The target is a DUF302 domain-containing protein from Acetatifactor, possibly a single domain of it: MDRLAENQYKLDININQMKKVGFKFDHELEEYVYKFPVYKYNGIPLIFCKLGIDEDTKRIWFNVCDSNNILYSPYYYKEFGKNRIIPQIEKEILKVLNKLKATKVN

The starting binder is a 118-residue nanobody: EVQLVESGGGLVQPGGSLRLSCAASGYTRGIRITGWYRQAPGKGREFVAAIDRFGGKIYADSVKGRFTISRDNSKNTVYLQMNSLRAEDTAVYYCAASPRGSFSMDYWGQGTQVTVSS

Folding the sequences together gives this model.
Amino acid sequence: MDRLAENQYKLDININQMKKVGFKFDHELEEYVYKFPVYKYNGIPLIFCKLGIDEDTKRIWFNVCDSNNILYSPYYYKEFGKNRIIPQIEKEILKVLNKLKATKVN
Amino acid sequence: EVQLVESGGGLVQPGGSLRLSCAASGYTRGIRITGWYRQAPGKGREFVAAIDRFGGKIYADSVKGRFTISRDNSKNTVYLQMNSLRAEDTAVYYCAASPRGSFSMDYWGQGTQVTVSS
């Protein structure tokens, strides 16, 4: 089964609703971004998800990165083999999508 | 539809530097990831570096510490700064872009030649 990918969910909310649920405007990106940890070790967040909403389609897009904004390569490259924290990362992303009330797109 | 145009390739001595540019036009709002691939004669195309819409970056092990990817959103342009160049970096460098959060690239540039030779 493939990794949880963006474009599987949509969330049709306006800017006021985005702010209310915790999206913050990123001035460098000029977009509203919801950032949250998806993996911690000894209470220290090591891997994060940044999540945004496509203005045109309302579909969710996100990345998975470390604290230095380097994409977490085991999430993106299947050839890195099995990685036991990937299911934990996906569980945390799904938990947030559910909290935000994003809906799956068939 | 997206068009990608590379520039900045050329001939350089070992240890030298080059900066590649990838200018995007068309429906650029749909681009999630922009990356660089390279292909040497008789070899397969290999991943070099990528940057996503949130500024997340990734590098192939062979270029870490020598190459830096960056983006200027106001110009819809992604850059690859290549330092400490080696003969094995000689290749045609292709810019590629994906409308998804994966490295499945839909759009490709024409390529720009980088030659590292004494």

The site spans several target strands, which carry W61 and N63, a loop through N69 and L71, and a helix bearing S73, Y76 and Y77. The binder's CDR2 lays F54 on the strands and pairs its backbone with the loop. Arginines in CDR1 and CDR2 meet the target's E6, E31, D54 and D56, while CDR3 reaches the target's Y77.

Residues are numbered sequentially along each chain, not by an antibody scheme. None of these nanobodies has been made or assayed, so every structure and every effect on binding is a prediction.

## Round 1: F103T

F103T, in CDR3, is predicted to bind more weakly than the starting design. The phenylalanine rests against the target's L71 and Y77, whereas threonine only grazes Y76 and Y77. A short, partly polar side chain probably cannot cover this hydrophobic patch, and F103 stays.

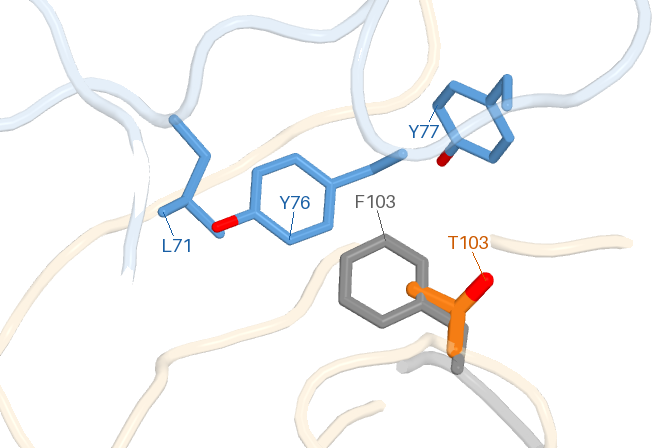
F103T beside target L71, Y76 and Y77, with the old side chain in gray, the new one in orange and target residues in blue. The close-ups each come from a single predicted structure, whose polar contacts are dashed; only those that persist from model to model count as bonds in the text.

## Round 2: R53P

Computed binding goes down with R53P, in CDR2. Proline keeps the arginine's contact with target W61 but gives up its salt bridge to target E31. It also restricts the backbone, which may suit this loop poorly. The mutation is dropped.

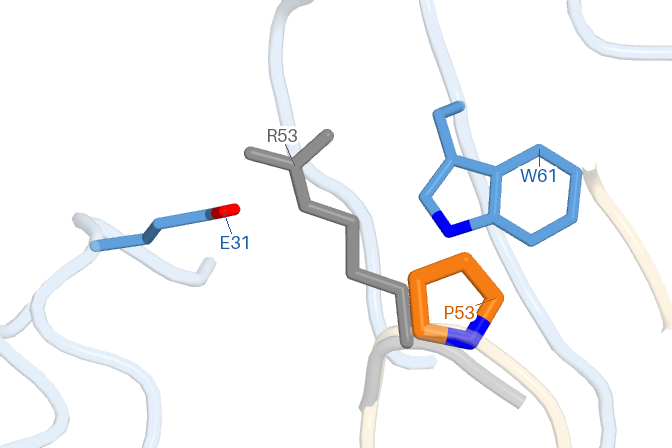
R53P with target E31 and W61.

## Round 3: R53M

R53M is favored by the calculation. Methionine also lies against target W61 with no bridge to E31, and the binder's R32 loses its salt bridge to target E6 as well. Those charge pairs therefore seem dispensable. My reading is that a flexible, uncharged chain suits the tryptophan ring better than either arginine or proline. The R53M design becomes the parent sequence, on which further mutations are made.

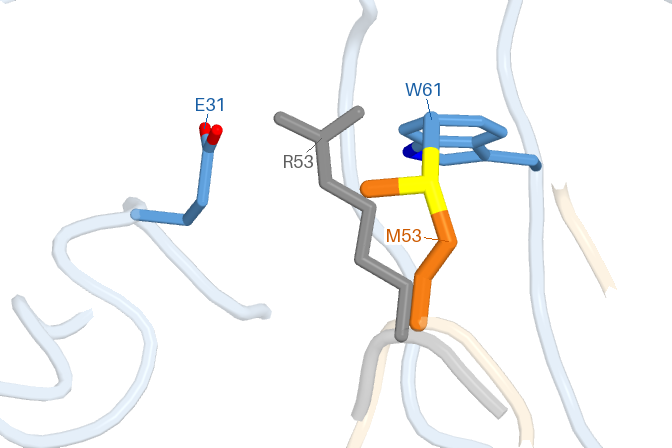
R53M with target E31 and W61.

## Round 4: K57T

With K57T, in CDR2, the nanobody is less likely to bind, by the model. Either residue makes backbone-to-backbone hydrogen bonds with target N69 and L71, and the variant even adds a contact between binder I33 and target Y76. The contacts do not explain the loss. K57 is kept.

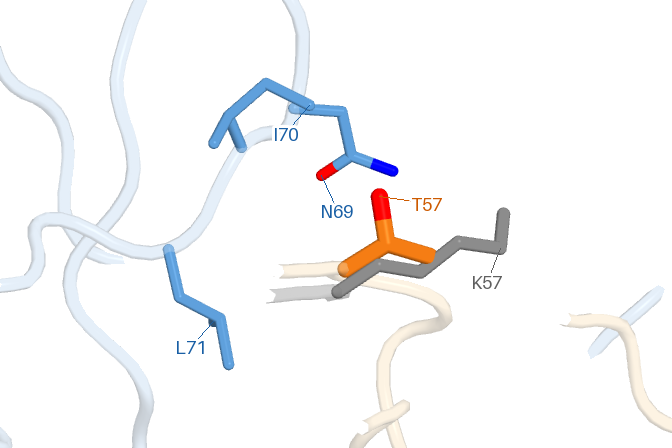
K57T alongside target N69, I70 and L71.

## Round 5: G101L

G101L, in CDR3, leaves computed binding about where it was. In the parent sequence the glycine only brushes target Y76. Leucine settles against target F62, Y75 and Y76 and makes a backbone hydrogen bond to R3, while the binder's I33 and F103 gain contacts along the target's helix. A fuller interface brings no clear benefit here, and the mutation is not carried forward.

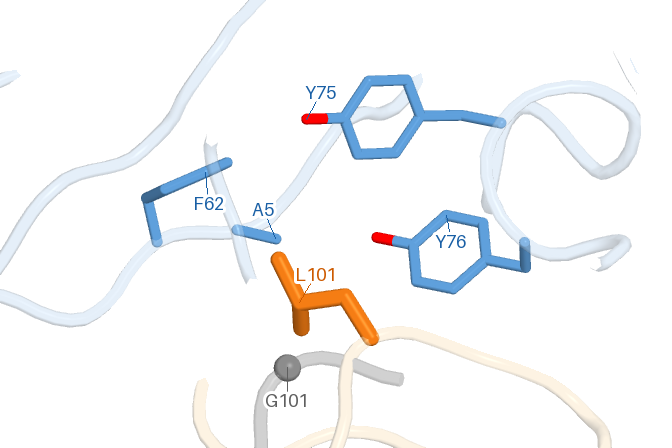
G101L among target A5, F62, Y75 and Y76.

## Round 6: R29K

The calculation disfavors R29K, in CDR1. Arginine forms a salt bridge with target D56, which lysine scarcely reaches. Since the charge is the same, the difference probably lies in arginine's greater length and its broad, hydrogen-bonding guanidinium group. The parent sequence keeps R29.

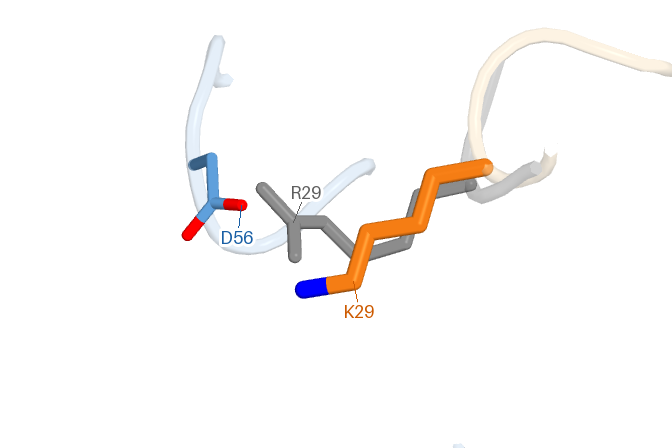
R29K with target D56.

## Round 7: G56A

G56A, in CDR2, is predicted to bind about as well as the parent sequence. Glycine sits at the edge of contact with target N63, N69 and L71, and the added methyl rests on N69 and L71. CDR3 also gains contacts with target A5 and E6, but binder R29 loses its bridge to target D56, and binder D52 its packing against target N63. These shifts may cancel out, and glycine stays.

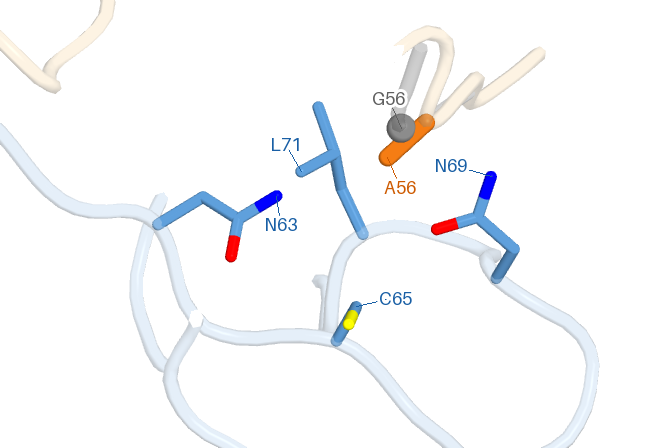
G56A near target N63, C65, N69 and L71.

## Round 8: R32Y

Predicted binding weakens with R32Y, in CDR1. Tyrosine leans on target W61, as arginine does, and binder G101 gains a backbone hydrogen bond with target A5. Nothing in those contacts accounts for the decline, though a rigid, bulky ring may be awkward beside the tryptophan. The parent sequence is unchanged.

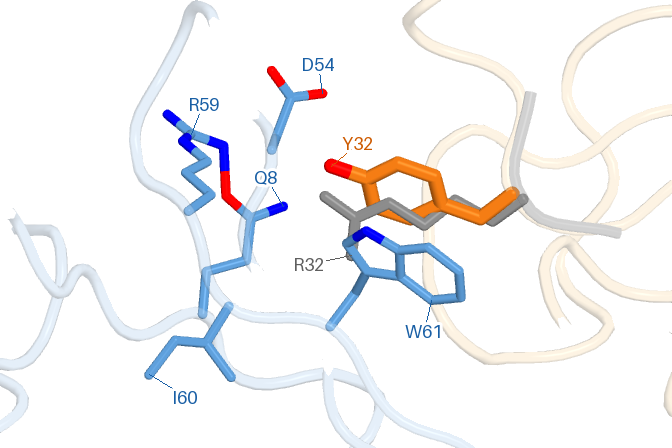
R32Y with target Q8, D54, R59, I60 and W61.

## Round 9: I58Y

I58Y, in CDR2, is strongly disfavored by the calculation. Isoleucine nestles among target L71, S73 and Y77, where the loop meets the helix. The tyrosine variant cannot be placed reliably on the target, so it has no contacts to interpret. The ring is plausibly too large for the space, and I58 is retained.

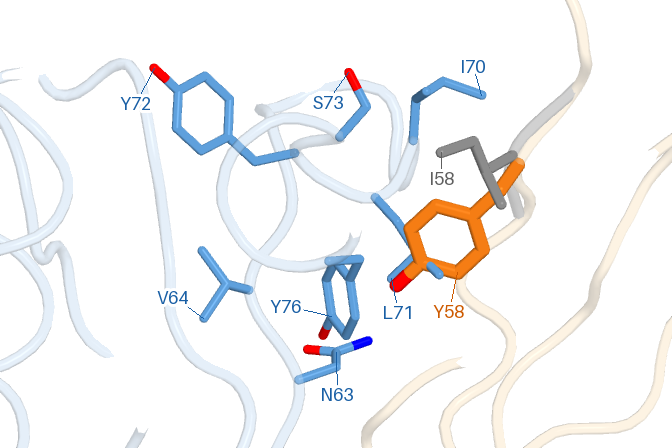
I58Y laid onto the parent sequence's pose, with target residues including L71, Y72, S73 and Y76.

## Round 10: F103Y

Computed binding falls steeply with F103Y. In the current parent sequence the phenylalanine lies against target L71, Y76 and Y77, but tyrosine holds no consistent contact with the target. The only addition is a hydroxyl, which may be costly to bury or may simply not fit. Together with F103T, this suggests that the patch prefers a wholly nonpolar ring, and phenylalanine remains.

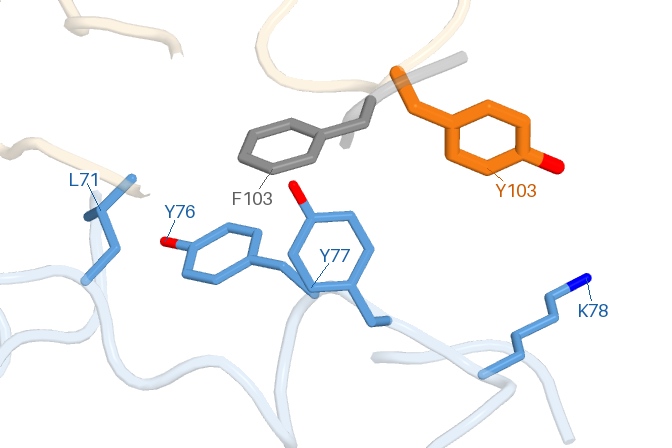
F103Y beside target L71, Y76, Y77 and K78.

## Round 11: D52G

D52G, in CDR2, makes the nanobody far less likely to bind, by the model. The aspartate sits against target N63 and hydrogen-bonds to it, and with glycine no dependable binding arrangement emerges. Removing the side chain probably costs a polar anchor and may also loosen the loop that presents binder F54. The mutation is discarded.

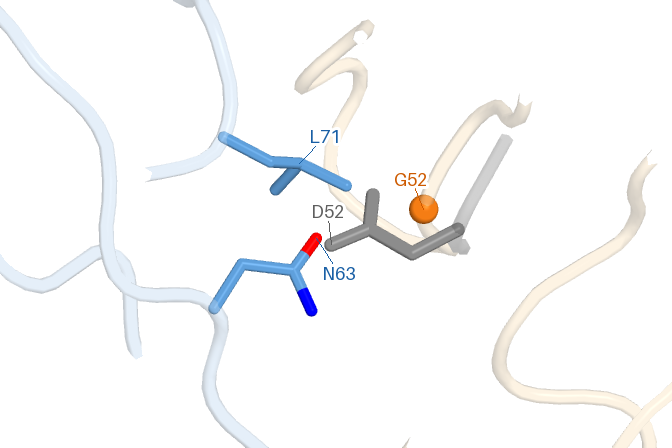
D52G with target N63 and L71.

## Round 12: M53D

M53D is predicted to bind much more weakly. Aspartate still touches target W61, but binder F54 loses contact with target G52, and binder F103 with target L71. A short carboxylate is a poor partner for an aromatic face, and the nearby target E31 may repel it, so I suspect the disturbance spreads outward from here. Methionine stays.

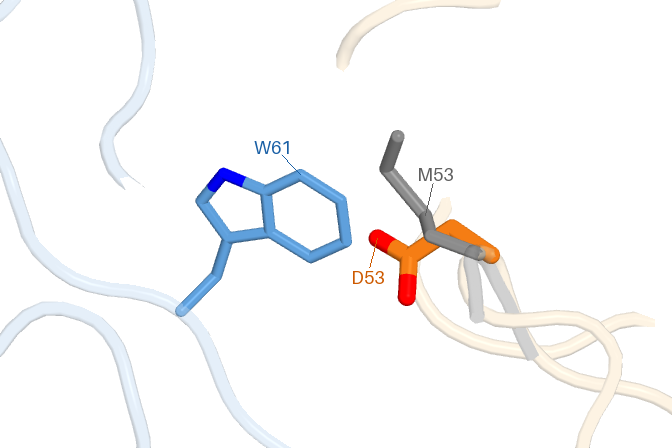
M53D against target W61.

## Round 13: I58P

The calculation heavily disfavors I58P. Proline keeps contact with target Y77 and reaches F80, but leaves L71 and S73. Although binder D52 picks up target L71, the backbone hydrogen bonds from binder G55 to target N69 and from binder K57 to target L71 disappear. Proline likely distorts the stretch of CDR2 that pairs with the target's loop, and it is not kept.

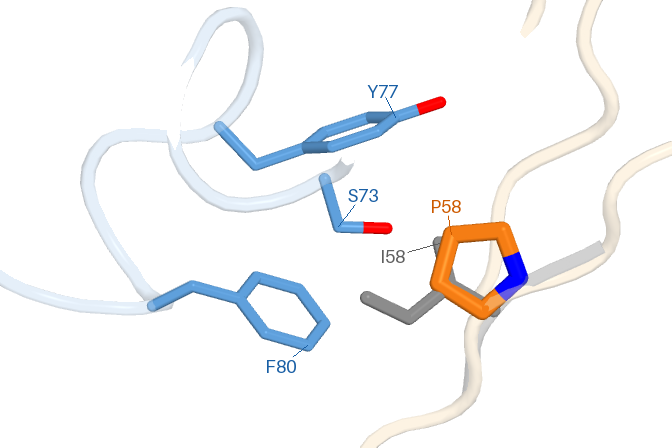
I58P with target S73, Y77 and F80, the old binder laid onto the new pose.

## Round 14: G56S

G56S makes no appreciable difference to computed binding. Where glycine hardly meets the target, serine hydrogen-bonds to N63 and N69 and rests against N69 and L71. Binder S102 gains contact with target E6, while binder D52 again loses its packing against target N63. As with alanine, a small side chain seems to be tolerated without net gain, so the parent sequence stands.

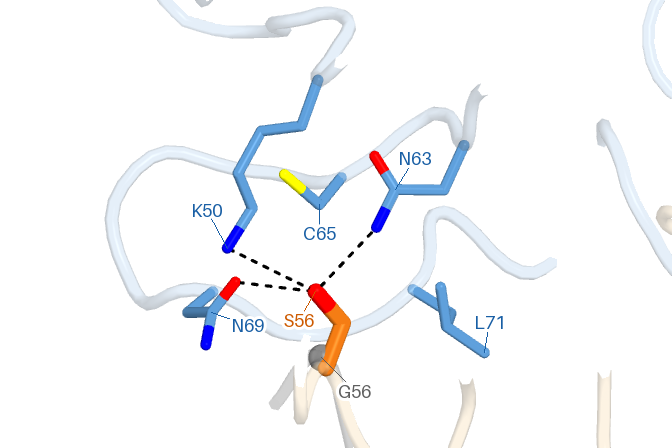
G56S among target K50, N63, C65, N69 and L71.

## Round 15: K57S

With K57S, predicted binding drops sharply. The backbone hydrogen bonds to target N69 and L71 persist, so again the contacts offer no explanation. Lysine's length or charge may matter indirectly, and serine may support an extended backbone less well than threonine, which would fit the larger loss. Lysine remains in place.

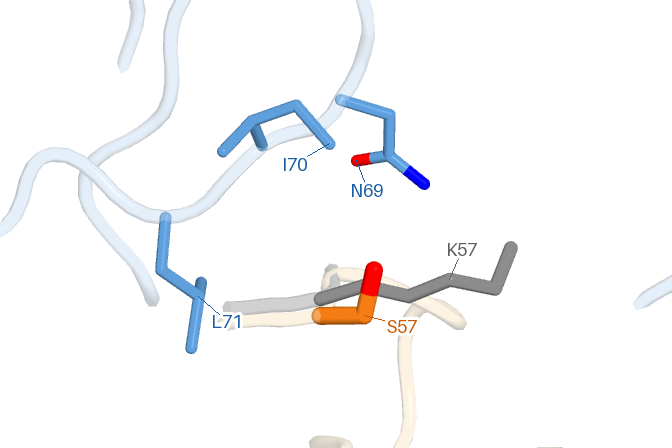
K57S alongside target N69, I70 and L71.

## Round 16: I58R

By the model, I58R is much less likely to bind. Isoleucine's fit against target L71, S73 and Y77 gives way to a complex too uncertain to read. A long, charged side chain is presumably hard to bury there. With the tyrosine and proline results, this points to a need for a compact hydrophobic residue with an ordinary backbone, and I58 stays.

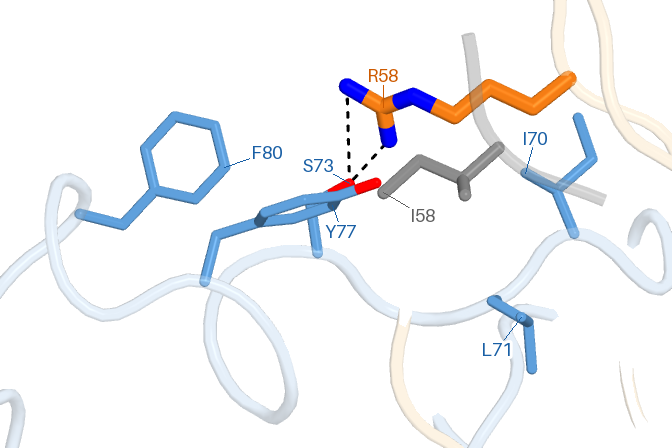
I58R with target I70, L71, S73, Y77 and F80.

## Round 17: G56E

G56E sends computed binding far down. Glycine lies just off target N63, N69 and L71, and with glutamate the model finds no convincing way to seat the nanobody. Given that alanine and serine are tolerated, the gap probably cannot take this much bulk, a buried charge, or both. The mutation is set aside.

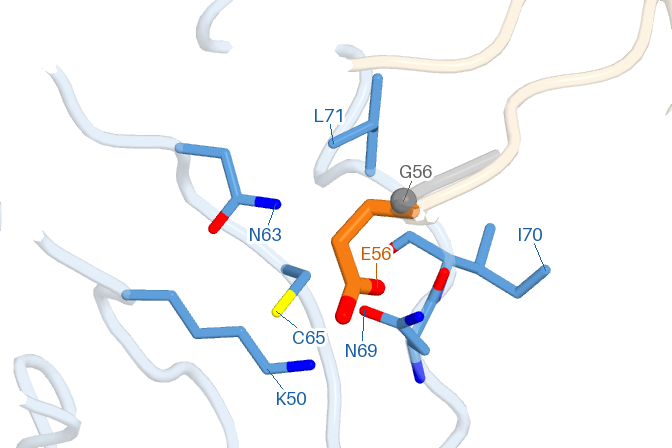
G56E laid onto the parent sequence's pose, near target K50, N63, C65, N69, I70 and L71.

## Round 18: R32N

R32N is predicted to bind more tightly. Asparagine keeps the contact with target W61 and adds a hydrogen bond to target N63, which neither arginine nor tyrosine makes. Nearby, binder R29 gains a salt bridge with target D54, and binder I33 settles against target N63 and Y76. In exchange, binder G55 loses its backbone hydrogen bond to target N69, and binder F103 its contact with target L71.

The smaller, neutral amide may let CDR1 sit closer to the target's strands. R32N joins R53M in the parent sequence.

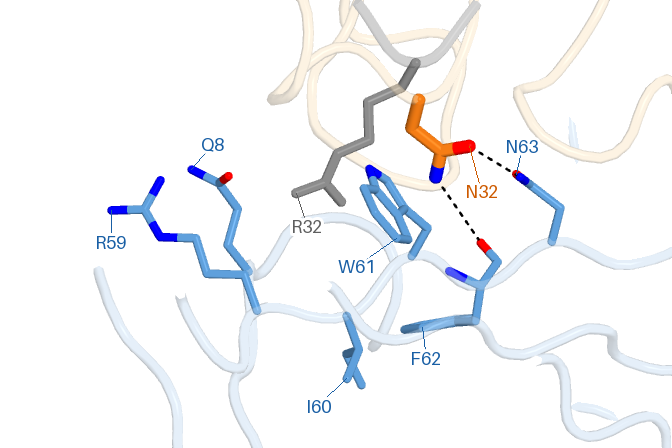
R32N with target Q8, R59, I60, W61, F62 and N63.

## Round 19: M53I

M53I is strongly disfavored by the calculation. Isoleucine still meets target W61, and binder G55 recovers its hydrogen bond to target N69. However, the binder's N32 loses its hydrogen bond to target N63, I33 its packing on that same residue, and P99 its contact with target Q8. Hydrophobicity alone is apparently not enough: branching next to the backbone may displace neighbors that the flexible methionine accommodates. M53 is kept.

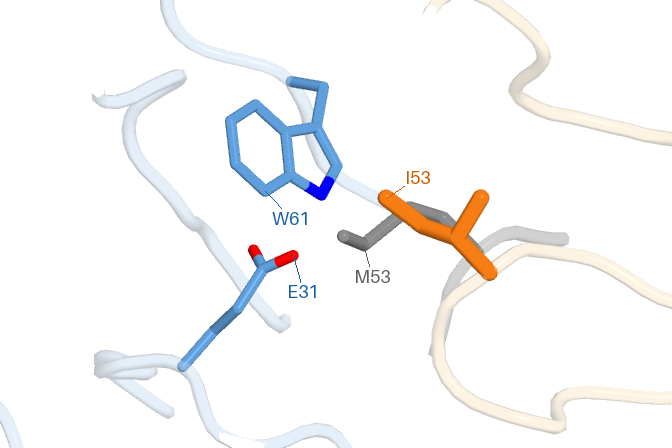
M53I with target E31 and W61.

## The resulting design

The best design is R32N/R53M, predicted to bind much more tightly than the start: EVQLVESGGGLVQPGGSLRLSCAASGYTRGINITGWYRQAPGKGREFVAAIDMFGGKIYADSVKGRFTISRDNSKNTVYLQMNSLRAEDTAVYYCAASPRGSFSMDYWGQGTQVTVSS

Its interface is modelled with confidence. CDR2 spreads F54 over target V33, K50, L51, G52, W61, F62 and N63, while in CDR1, R29 now bridges to target E31 and D54. The binder's F103 lies against target Y76 and Y77, and its framework residue F47 also meets Y77. From CDR3, R100, S102 and S104 gather around target E6.

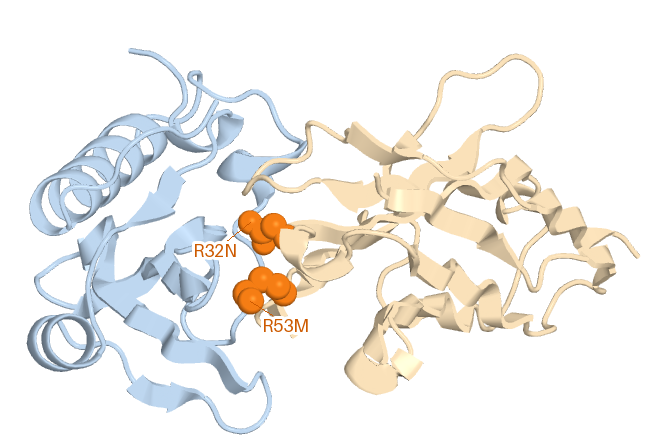
The whole final complex, with the target in pale blue, the binder in pale orange and the side chains that differ from the start as orange spheres.

## What this target wants

Around target W61 and N63, the predictions favor a flexible, unbranched, nonpolar side chain at binder position 53 and short hydrogen-bonding ones at 32 and 52. Methionine, asparagine and aspartate fill those roles. Proline, aspartate or isoleucine at 53, tyrosine at 32 and glycine at 52 are all disfavored. Binder F54 looks central from its contacts, though no mutation tests it.

Along the target's loop and helix, the predictions favor keeping the binder's I58 and F103 as closely fitted hydrophobic residues, where even an added hydroxyl on F103 is costly. They prefer lysine at binder position 57 to threonine or serine, and arginine at 29 to lysine. Position 56 accepts glycine, alanine or serine, but not glutamate, and extra contacts there or at 101 bring no computed gain. Above all, the predictions favor leaving binder positions 56 to 58 free of added bulk, new charge and proline, so that CDR2 can lie along the target's loop.